# Nanobody mutations against the ribonuclease P protein component

The target was the ribonuclease P protein component from Sphingobacteriaceae.

Target sequence: MNTFHKEERLCSRKYLDLLFKNGSSFLLYPFRISYLFVPEAAAFPAQIVINVAKKRYKRAVDRNLLKRRTREVYRLHKQEFLYQHLAQPDRQLLLAVQFVGKQKYAFPFLEKKLCAALKKLTTSLEDVQGS

Starting nanobody, numbered sequentially along the chain: QVKLQESGGGLVQPGGSLRLSCASSVPISSLLSIGWYRQAPGKQRELVAGILLLRYITYADSVKGRFTISRDDAKNTVFLQMNSLTTEDTAVYYCNALTKNGLRYRSYWGQGTQVTVSS

The predicted pose of the binder on its target:
Amino acid sequence: MNTFHKEERLCSRKYLDLLFKNGSSFLLYPFRISYLFVPEAAAFPAQIVINVAKKRYKRAVDRNLLKRRTREVYRLHKQEFLYQHLAQPDRQLLLAVQFVGKQKYAFPFLEKKLCAALKKLTTSLEDVQGS
Amino acid sequence: QVKLQESGGGLVQPGGSLRLSCASSVPISSLLSIGWYRQAPGKQRELVAGILLLRYITYADSVKGRFTISRDDAKNTVFLQMNSLTTEDTAVYYCNALTKNGLRYRSYWGQGTQVTVSS
């Protein structure tokens, strides 16, 4: 069963500031991915925040729909596409997924693109293995 | 390439103190993070103390108030002052540095230094 615990949510103001000021980022349309490792022992290998560009989606119902779809894709695929590629829990990945797409894409499109973005992310992390 | 060399380990009695040093082949300012990990026999490696971005310090709960991480930027060296040692602190202590270059992260480990707390 795929779960999504409260501890997997990135809510810390300190960590959000660190992530957006100091993190690496790339665009894989319709997502912008930002990420940063911090030295933190935690129960989960990553914390995630999911945002939708308010400039393009002024109605809260549209933003919430896209957030919900994106979160569900993450919940279903994080083990295969992210967690199994993260090293020992001797550091934690802070992750932001910002939807910047021009349309309210359906679940299958979001699924394909987020999984591709997570794969690109883990390729960038291949050198973070312990000795 | 970042090379890390730990020193300062040894045998001490309970209640004693040790100071570990980690010399870096590059300036500390060029690292995303640098810190100390330890691994006791039969246990997983665990974070002890770390410095992120030269300023954000984290300690494991088990060492708070007893251990202090510090650095000397001119000597490219990070220290771990360990006070009030107990047998539970017996482990190999490793220095770790993390670099970030664009999208890519890299982790570097030292060879470790043994700390043994025993009467």

All structures and effects on binding described here were computed, and none has been tested by experiment.

## The binder's CDR loops

The first step, L32N in CDR1, was a predicted gain for binding. Binder Leu32 had rested against target Leu36, whereas Asn32 hydrogen-bonded to the backbone of target Phe37. Binder Tyr105 moved its hydrogen bond from the backbone of target Tyr35 to that of Phe37, and binder Ser33 settled against target Pro39. A short amide probably suited the available backbone of this strand better than a hydrocarbon did. This design became the incumbent, the base for the next step.

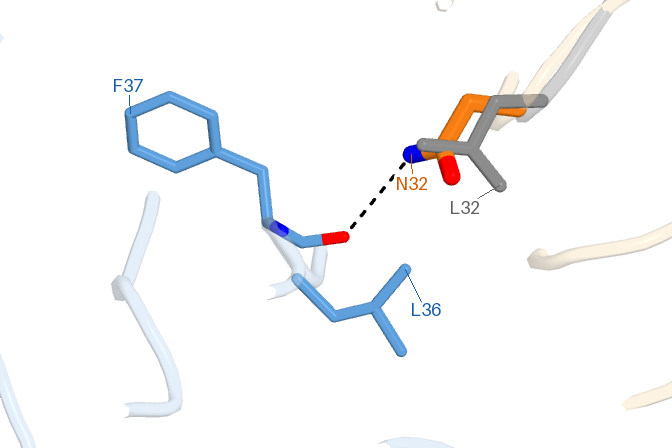
L32N is shown with the old side chain in gray, the new one in orange, and target Leu36 and Phe37 in blue. Here and below, any dashes link polar atoms that lie close in one sampled model; the text counts only contacts that most of the models share.

For L54G in CDR2, predicted binding to the target was higher. Neither leucine nor glycine kept up any contact with the target, so the contacts did not explain the result. Glycine may have let the loop turn with less strain. The mutation was carried forward.

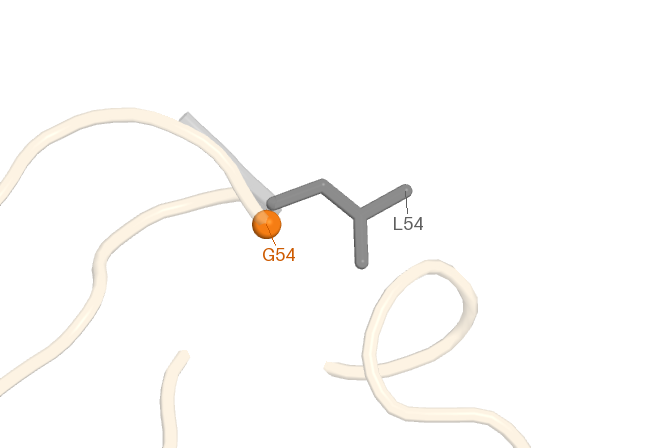
L54G is shown with no target residue near enough to draw.

With R104S in CDR3, the modeled hold of the binder on the target was essentially unchanged. In the incumbent, Arg104 only grazed target Ser124, and serine did the same, so there was apparently little to lose by shortening it. Elsewhere, binder Tyr37 stopped packing against target Asp90. The incumbent kept its arginine.

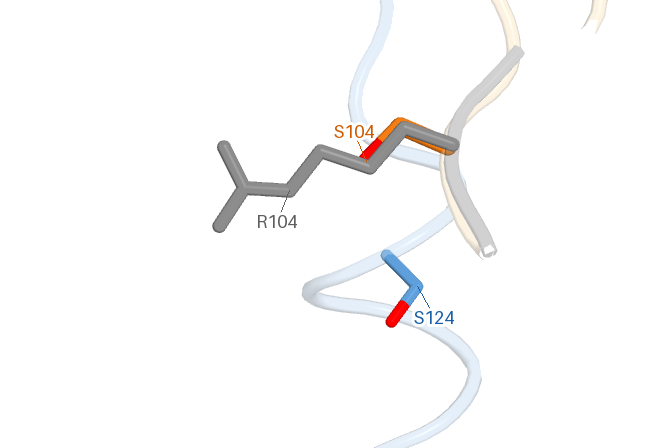
R104S is shown beside target Ser124.

The reversion N32L was a predicted loss for binding. Leucine gave up the hydrogen bond to the backbone of target Phe37 and returned to target Leu36. Binder Tyr105 also leaned on Leu36 and regained its bond to the backbone of target Tyr35. The added packing seemed a poor substitute for the amide's bond, and Asn32 stayed.

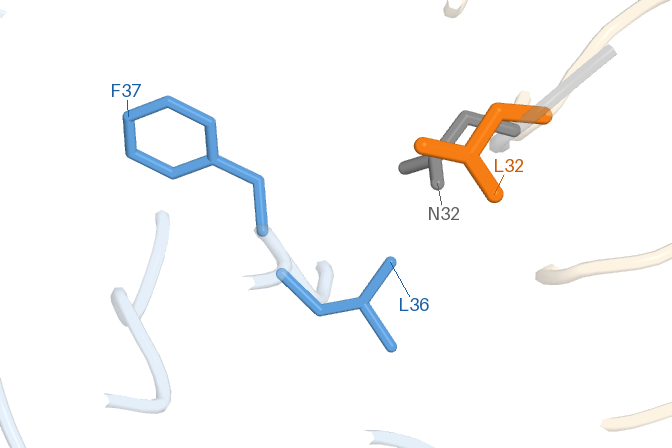
N32L is shown with target Leu36 and Phe37.

## CDR2 around target Pro39

For L52W, computed binding was much lower. Binder Leu52 lay against target Val38 and Pro39, and tryptophan kept those contacts while also reaching target Leu18. However, binder Asn32 lost its bond to the backbone of target Phe37, and binder Ser33 came away from Pro39. The bulky indole probably won its extra contact by unseating CDR1, and Leu52 was retained.

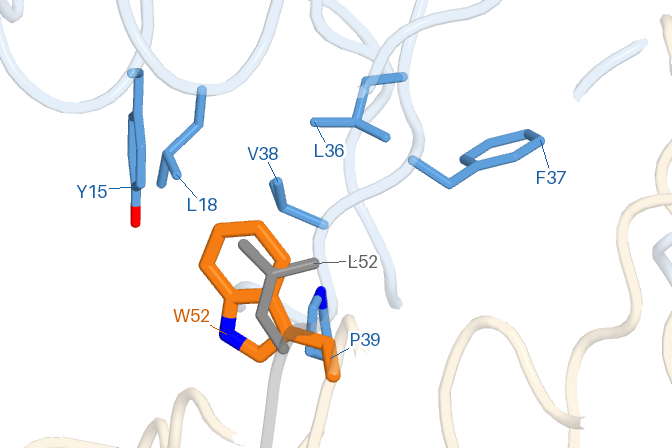
L52W is shown among target residues including Leu18, Phe37, Val38 and Pro39.

With T58N, the binder's predicted hold stayed about the same. Binder Thr58 had only brushed target Pro39 and Glu40, while asparagine formed a hydrogen bond to the Pro39 backbone. Polar groups must shed water to pair up, which may have offset the new bond. The mutation was not kept.

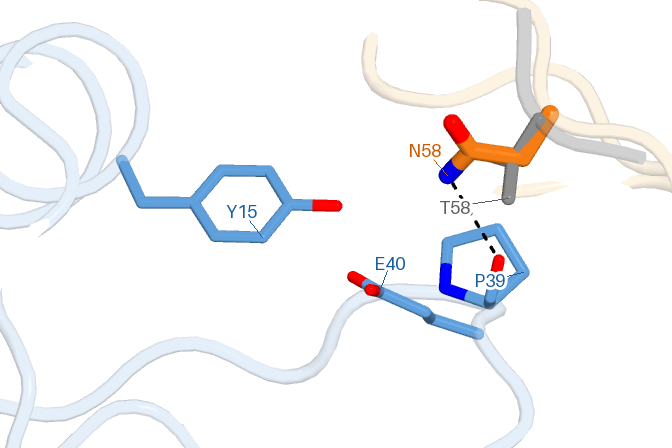
T58N is shown with target Tyr15, Pro39 and Glu40.

## CDR2 and CDR3 on the target's loops and strands

Together, I57L and N96D were a predicted gain for binding. Binder position 57 made no lasting target contact with either side chain. At the base of CDR3, Asn96 had hydrogen-bonded to target Arg91, and Asp96 turned this into a salt bridge. Adding a complementary charge with little change in shape was the likelier explanation, although this step did not separate the mutations. Binder Arg104 also gained a salt bridge to target Asp127, and binder Ser107 a hydrogen bond to the backbone of target Gln129. Both mutations entered the incumbent.

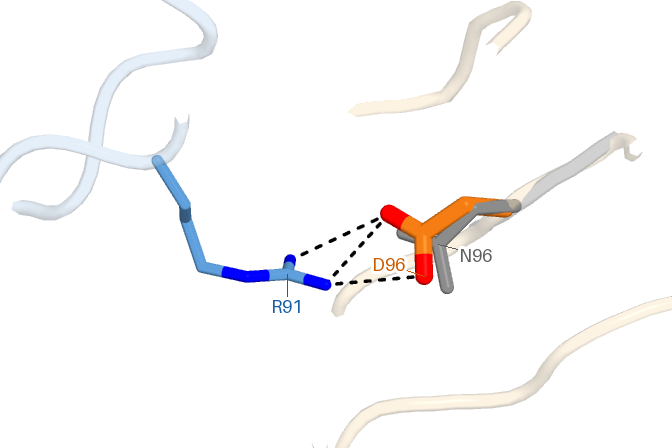
N96D is shown facing target Arg91.

For L103F in CDR3, modeled binding was lower. Binder Leu103 sat against target Phe26 and hydrogen-bonded through its backbone to target Tyr35. Phenylalanine preserved this arrangement and added contact with target Ser25, but the adjacent binder Arg104 lost a salt bridge to target Glu126. The larger ring may have shifted the loop. Leu103 stayed.

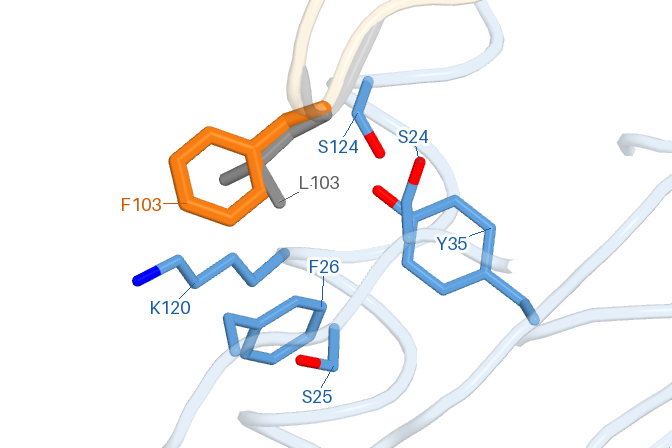
L103F is shown among target residues including Ser25, Phe26 and Tyr35.

With L52E and T58M, the predicted hold loosened sharply. In the incumbent, Leu52 covered target Val38 and Pro39, and Thr58 by now hydrogen-bonded to the Pro39 backbone. The variant could not be placed reliably on the target, so its contacts were unknown. A charge on a nonpolar patch or the loss of threonine's hydroxyl could each have done harm. Neither mutation was kept.

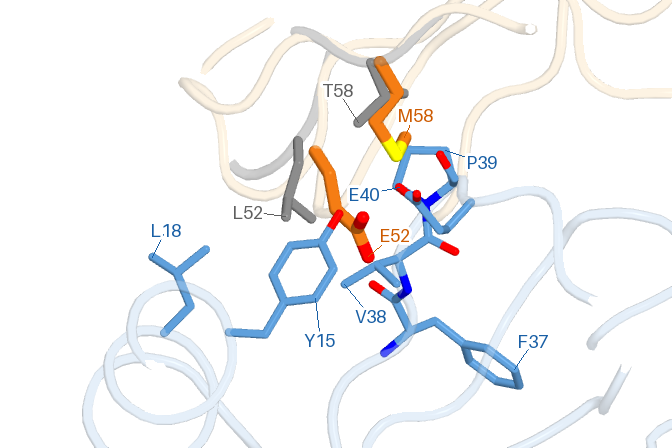
L52E and T58M are laid onto the earlier design's pose, near target Val38, Pro39 and Glu40.

## CDR3 along the target's C-terminal tail

R106K was predicted to be roughly binding-neutral. Binder Arg106 lay along target Asp127 and formed a salt bridge with it, while lysine kept only the packing. That particular bridge seemed to matter little, at least while the positive charge remained. The incumbent was left as it was.

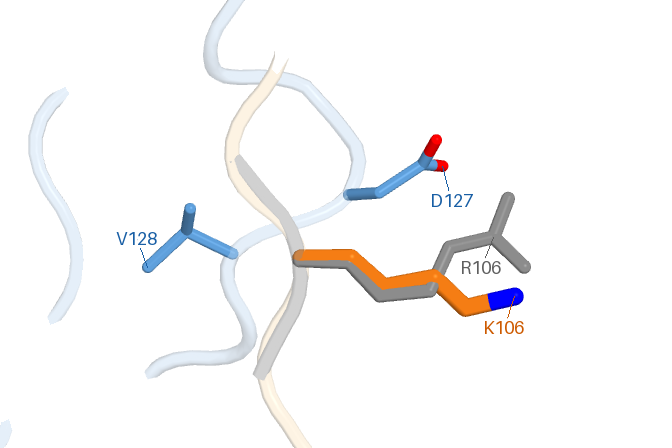
R106K is shown beside target Asp127 and Val128.

For S107H, binding was expected to be lower. Binder Ser107 had paired backbone to backbone with target Asp127, touched Val128 and bonded to the Gln129 backbone. Histidine instead packed against and hydrogen-bonded to target Arg91 and Asp127, and its backbone paired with target Glu126 and Val128.

The neighbors rearranged too. Binder Tyr105 and Arg106 picked up target Glu126, and binder Tyr108 replaced Leu98 against target Val128. Binder Arg104 lost its bridge to target Asp127, and Tyr105 its bond to the backbone of target Phe37. The larger residue seemed to push the tail into a less favorable alignment despite the new contacts, and Ser107 was retained.

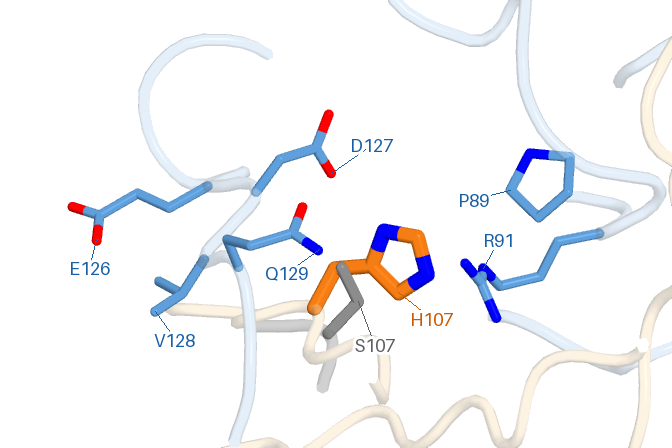
S107H is shown with target Pro89, Arg91 and Glu126 through Gln129.

## CDR1 and CDR3 at the target's strands

With N32R, the computed hold loosened greatly. The long arginine left the backbone of target Phe37 and bonded to that of target Asn22. Binder Lys100 lost its own bond to Asn22, and the bonds from binder Gly102 to target Ser24 and from binder Tyr105 to target Phe37 also disappeared. Arginine apparently overshot asparagine's partner and competed with CDR3. Asn32 remained.

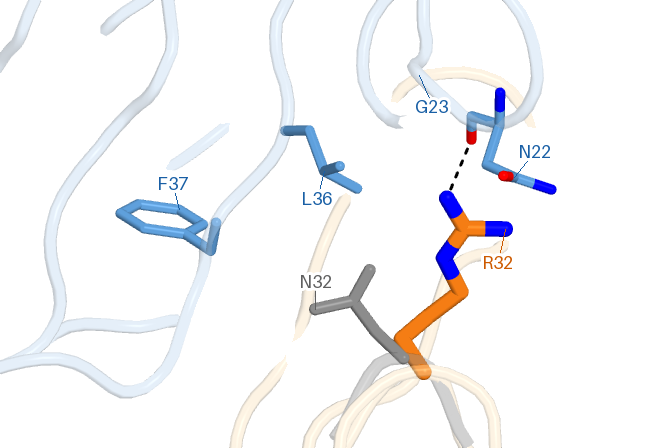
N32R is shown with target Asn22, Gly23, Leu36 and Phe37.

L103Y was a predicted loss for binding. Like phenylalanine, tyrosine kept leucine's contacts with target Phe26 and Tyr35 and extended to Ser25. This time binder Arg104 lost its bridge to target Asp127, and binder Tyr105 parted from target Leu125. Both aromatic replacements thus cost contacts near the target's C-terminus, suggesting that a ring here disturbed the neighboring residues. The mutation was dropped.

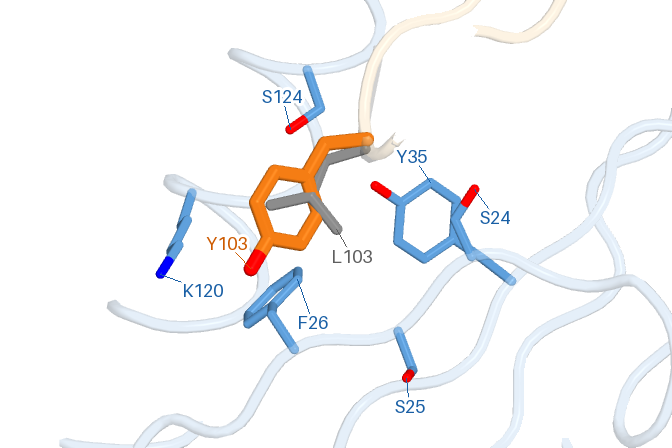
L103Y is shown near target residues including Ser25, Phe26 and Tyr35.

For L98P with L103I, predicted binding was far lower. Binder Leu98 had nestled among target Phe37, Arg91 and Val128, and binder Leu103 against target Phe26, but the variant gave no trustworthy bound structure. Proline could have removed packing and distorted CDR3, and isoleucine's branch near the backbone could have fitted poorly. Their effects could not be separated, and both leucines stayed.

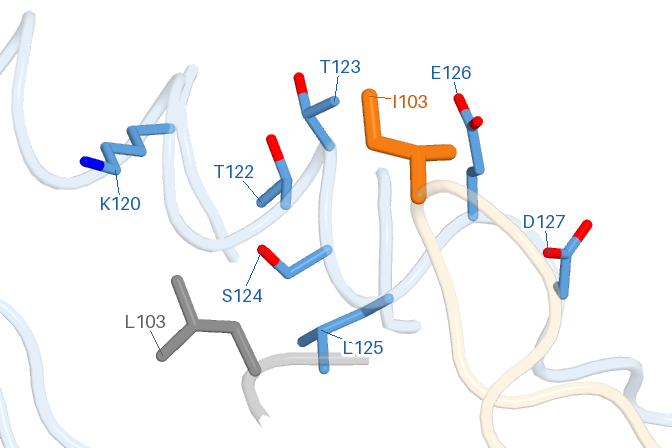
L103I is laid onto the earlier design's pose, with target Lys120 and Thr122 through Asp127.

## Partners of target Phe37 and Arg91

With the reversions N32L and D96N, the modeled hold loosened greatly. Binder Leu32 again traded the bond to target Phe37 for packing against Leu36, and binder Asn96 reduced the salt bridge with target Arg91 to a hydrogen bond. Although binder Tyr105 gained contacts, binder Thr58, Leu98 and Arg104 lost their interactions with target Pro39, Val128 and Glu126, respectively. The drop exceeded that of N32L alone on an earlier incumbent, which hinted that Asp96 contributed. Neither reversion was kept.

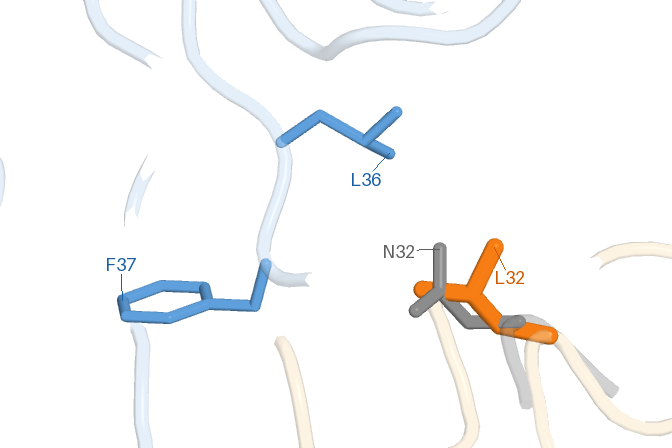
N32L is shown next to target Leu36 and Phe37.

D96P was a computed loss for binding. Proline gave up the salt bridge to target Arg91 and found no stable partner. New hydrogen bonds from binder Ser107 to target Arg91 and from binder Arg45 to target Gln88 apparently did not compensate. This fitted a preference for a negative charge here, though proline may also have strained the backbone. Asp96 was retained.

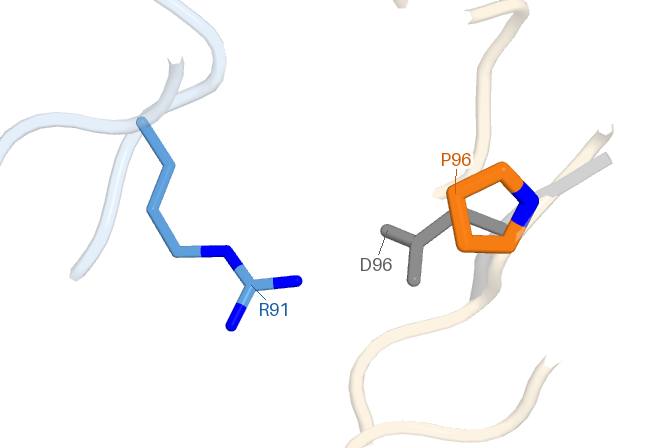
D96P is shown with target Arg91.

## The whole interface

The best design carried L32N, L54G, I57L and N96D. It was predicted to bind far better than the starting nanobody, and its interface was modeled with confidence.

Final sequence: QVKLQESGGGLVQPGGSLRLSCASSVPISSLNSIGWYRQAPGKQRELVAGILLGRYLTYADSVKGRFTISRDDAKNTVFLQMNSLTTEDTAVYYCDALTKNGLRYRSYWGQGTQVTVSS

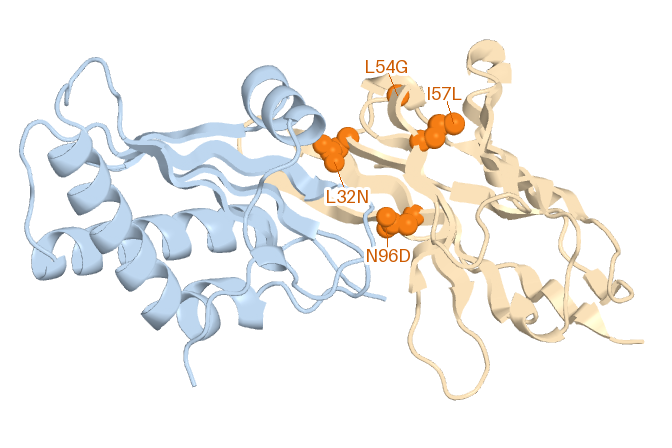
The final complex is shown with the target in pale blue, the binder in pale orange, and the side chains changed from the start as orange spheres.

The predictions favored a binder with a short amide at position 32 for the backbone of target Phe37, and an acidic residue at 96 opposite target Arg91. They preferred medium-sized aliphatic side chains on the nonpolar patches, with Leu52 on target Val38 and Pro39 and Leu103 on target Phe26. A small serine at 107 suited the target's tail, and glycine at 54 helped without a direct contact. Binder Leu98 and Tyr105 linked target Phe37 to the C-terminal region, though neither was mutated alone. Binder positions 58, 104 and 106 tolerated the single replacements tried.

The predictions disfavored aromatic rings at binder positions 52, 103 and 107, leucine or arginine at 32, and proline at 96. Glutamate at 52 and proline at 98 were also suspect, but appeared only in paired mutations. Overall, they favored side chains that fitted without displacing their neighbors, since larger ones often added a local contact while breaking others nearby.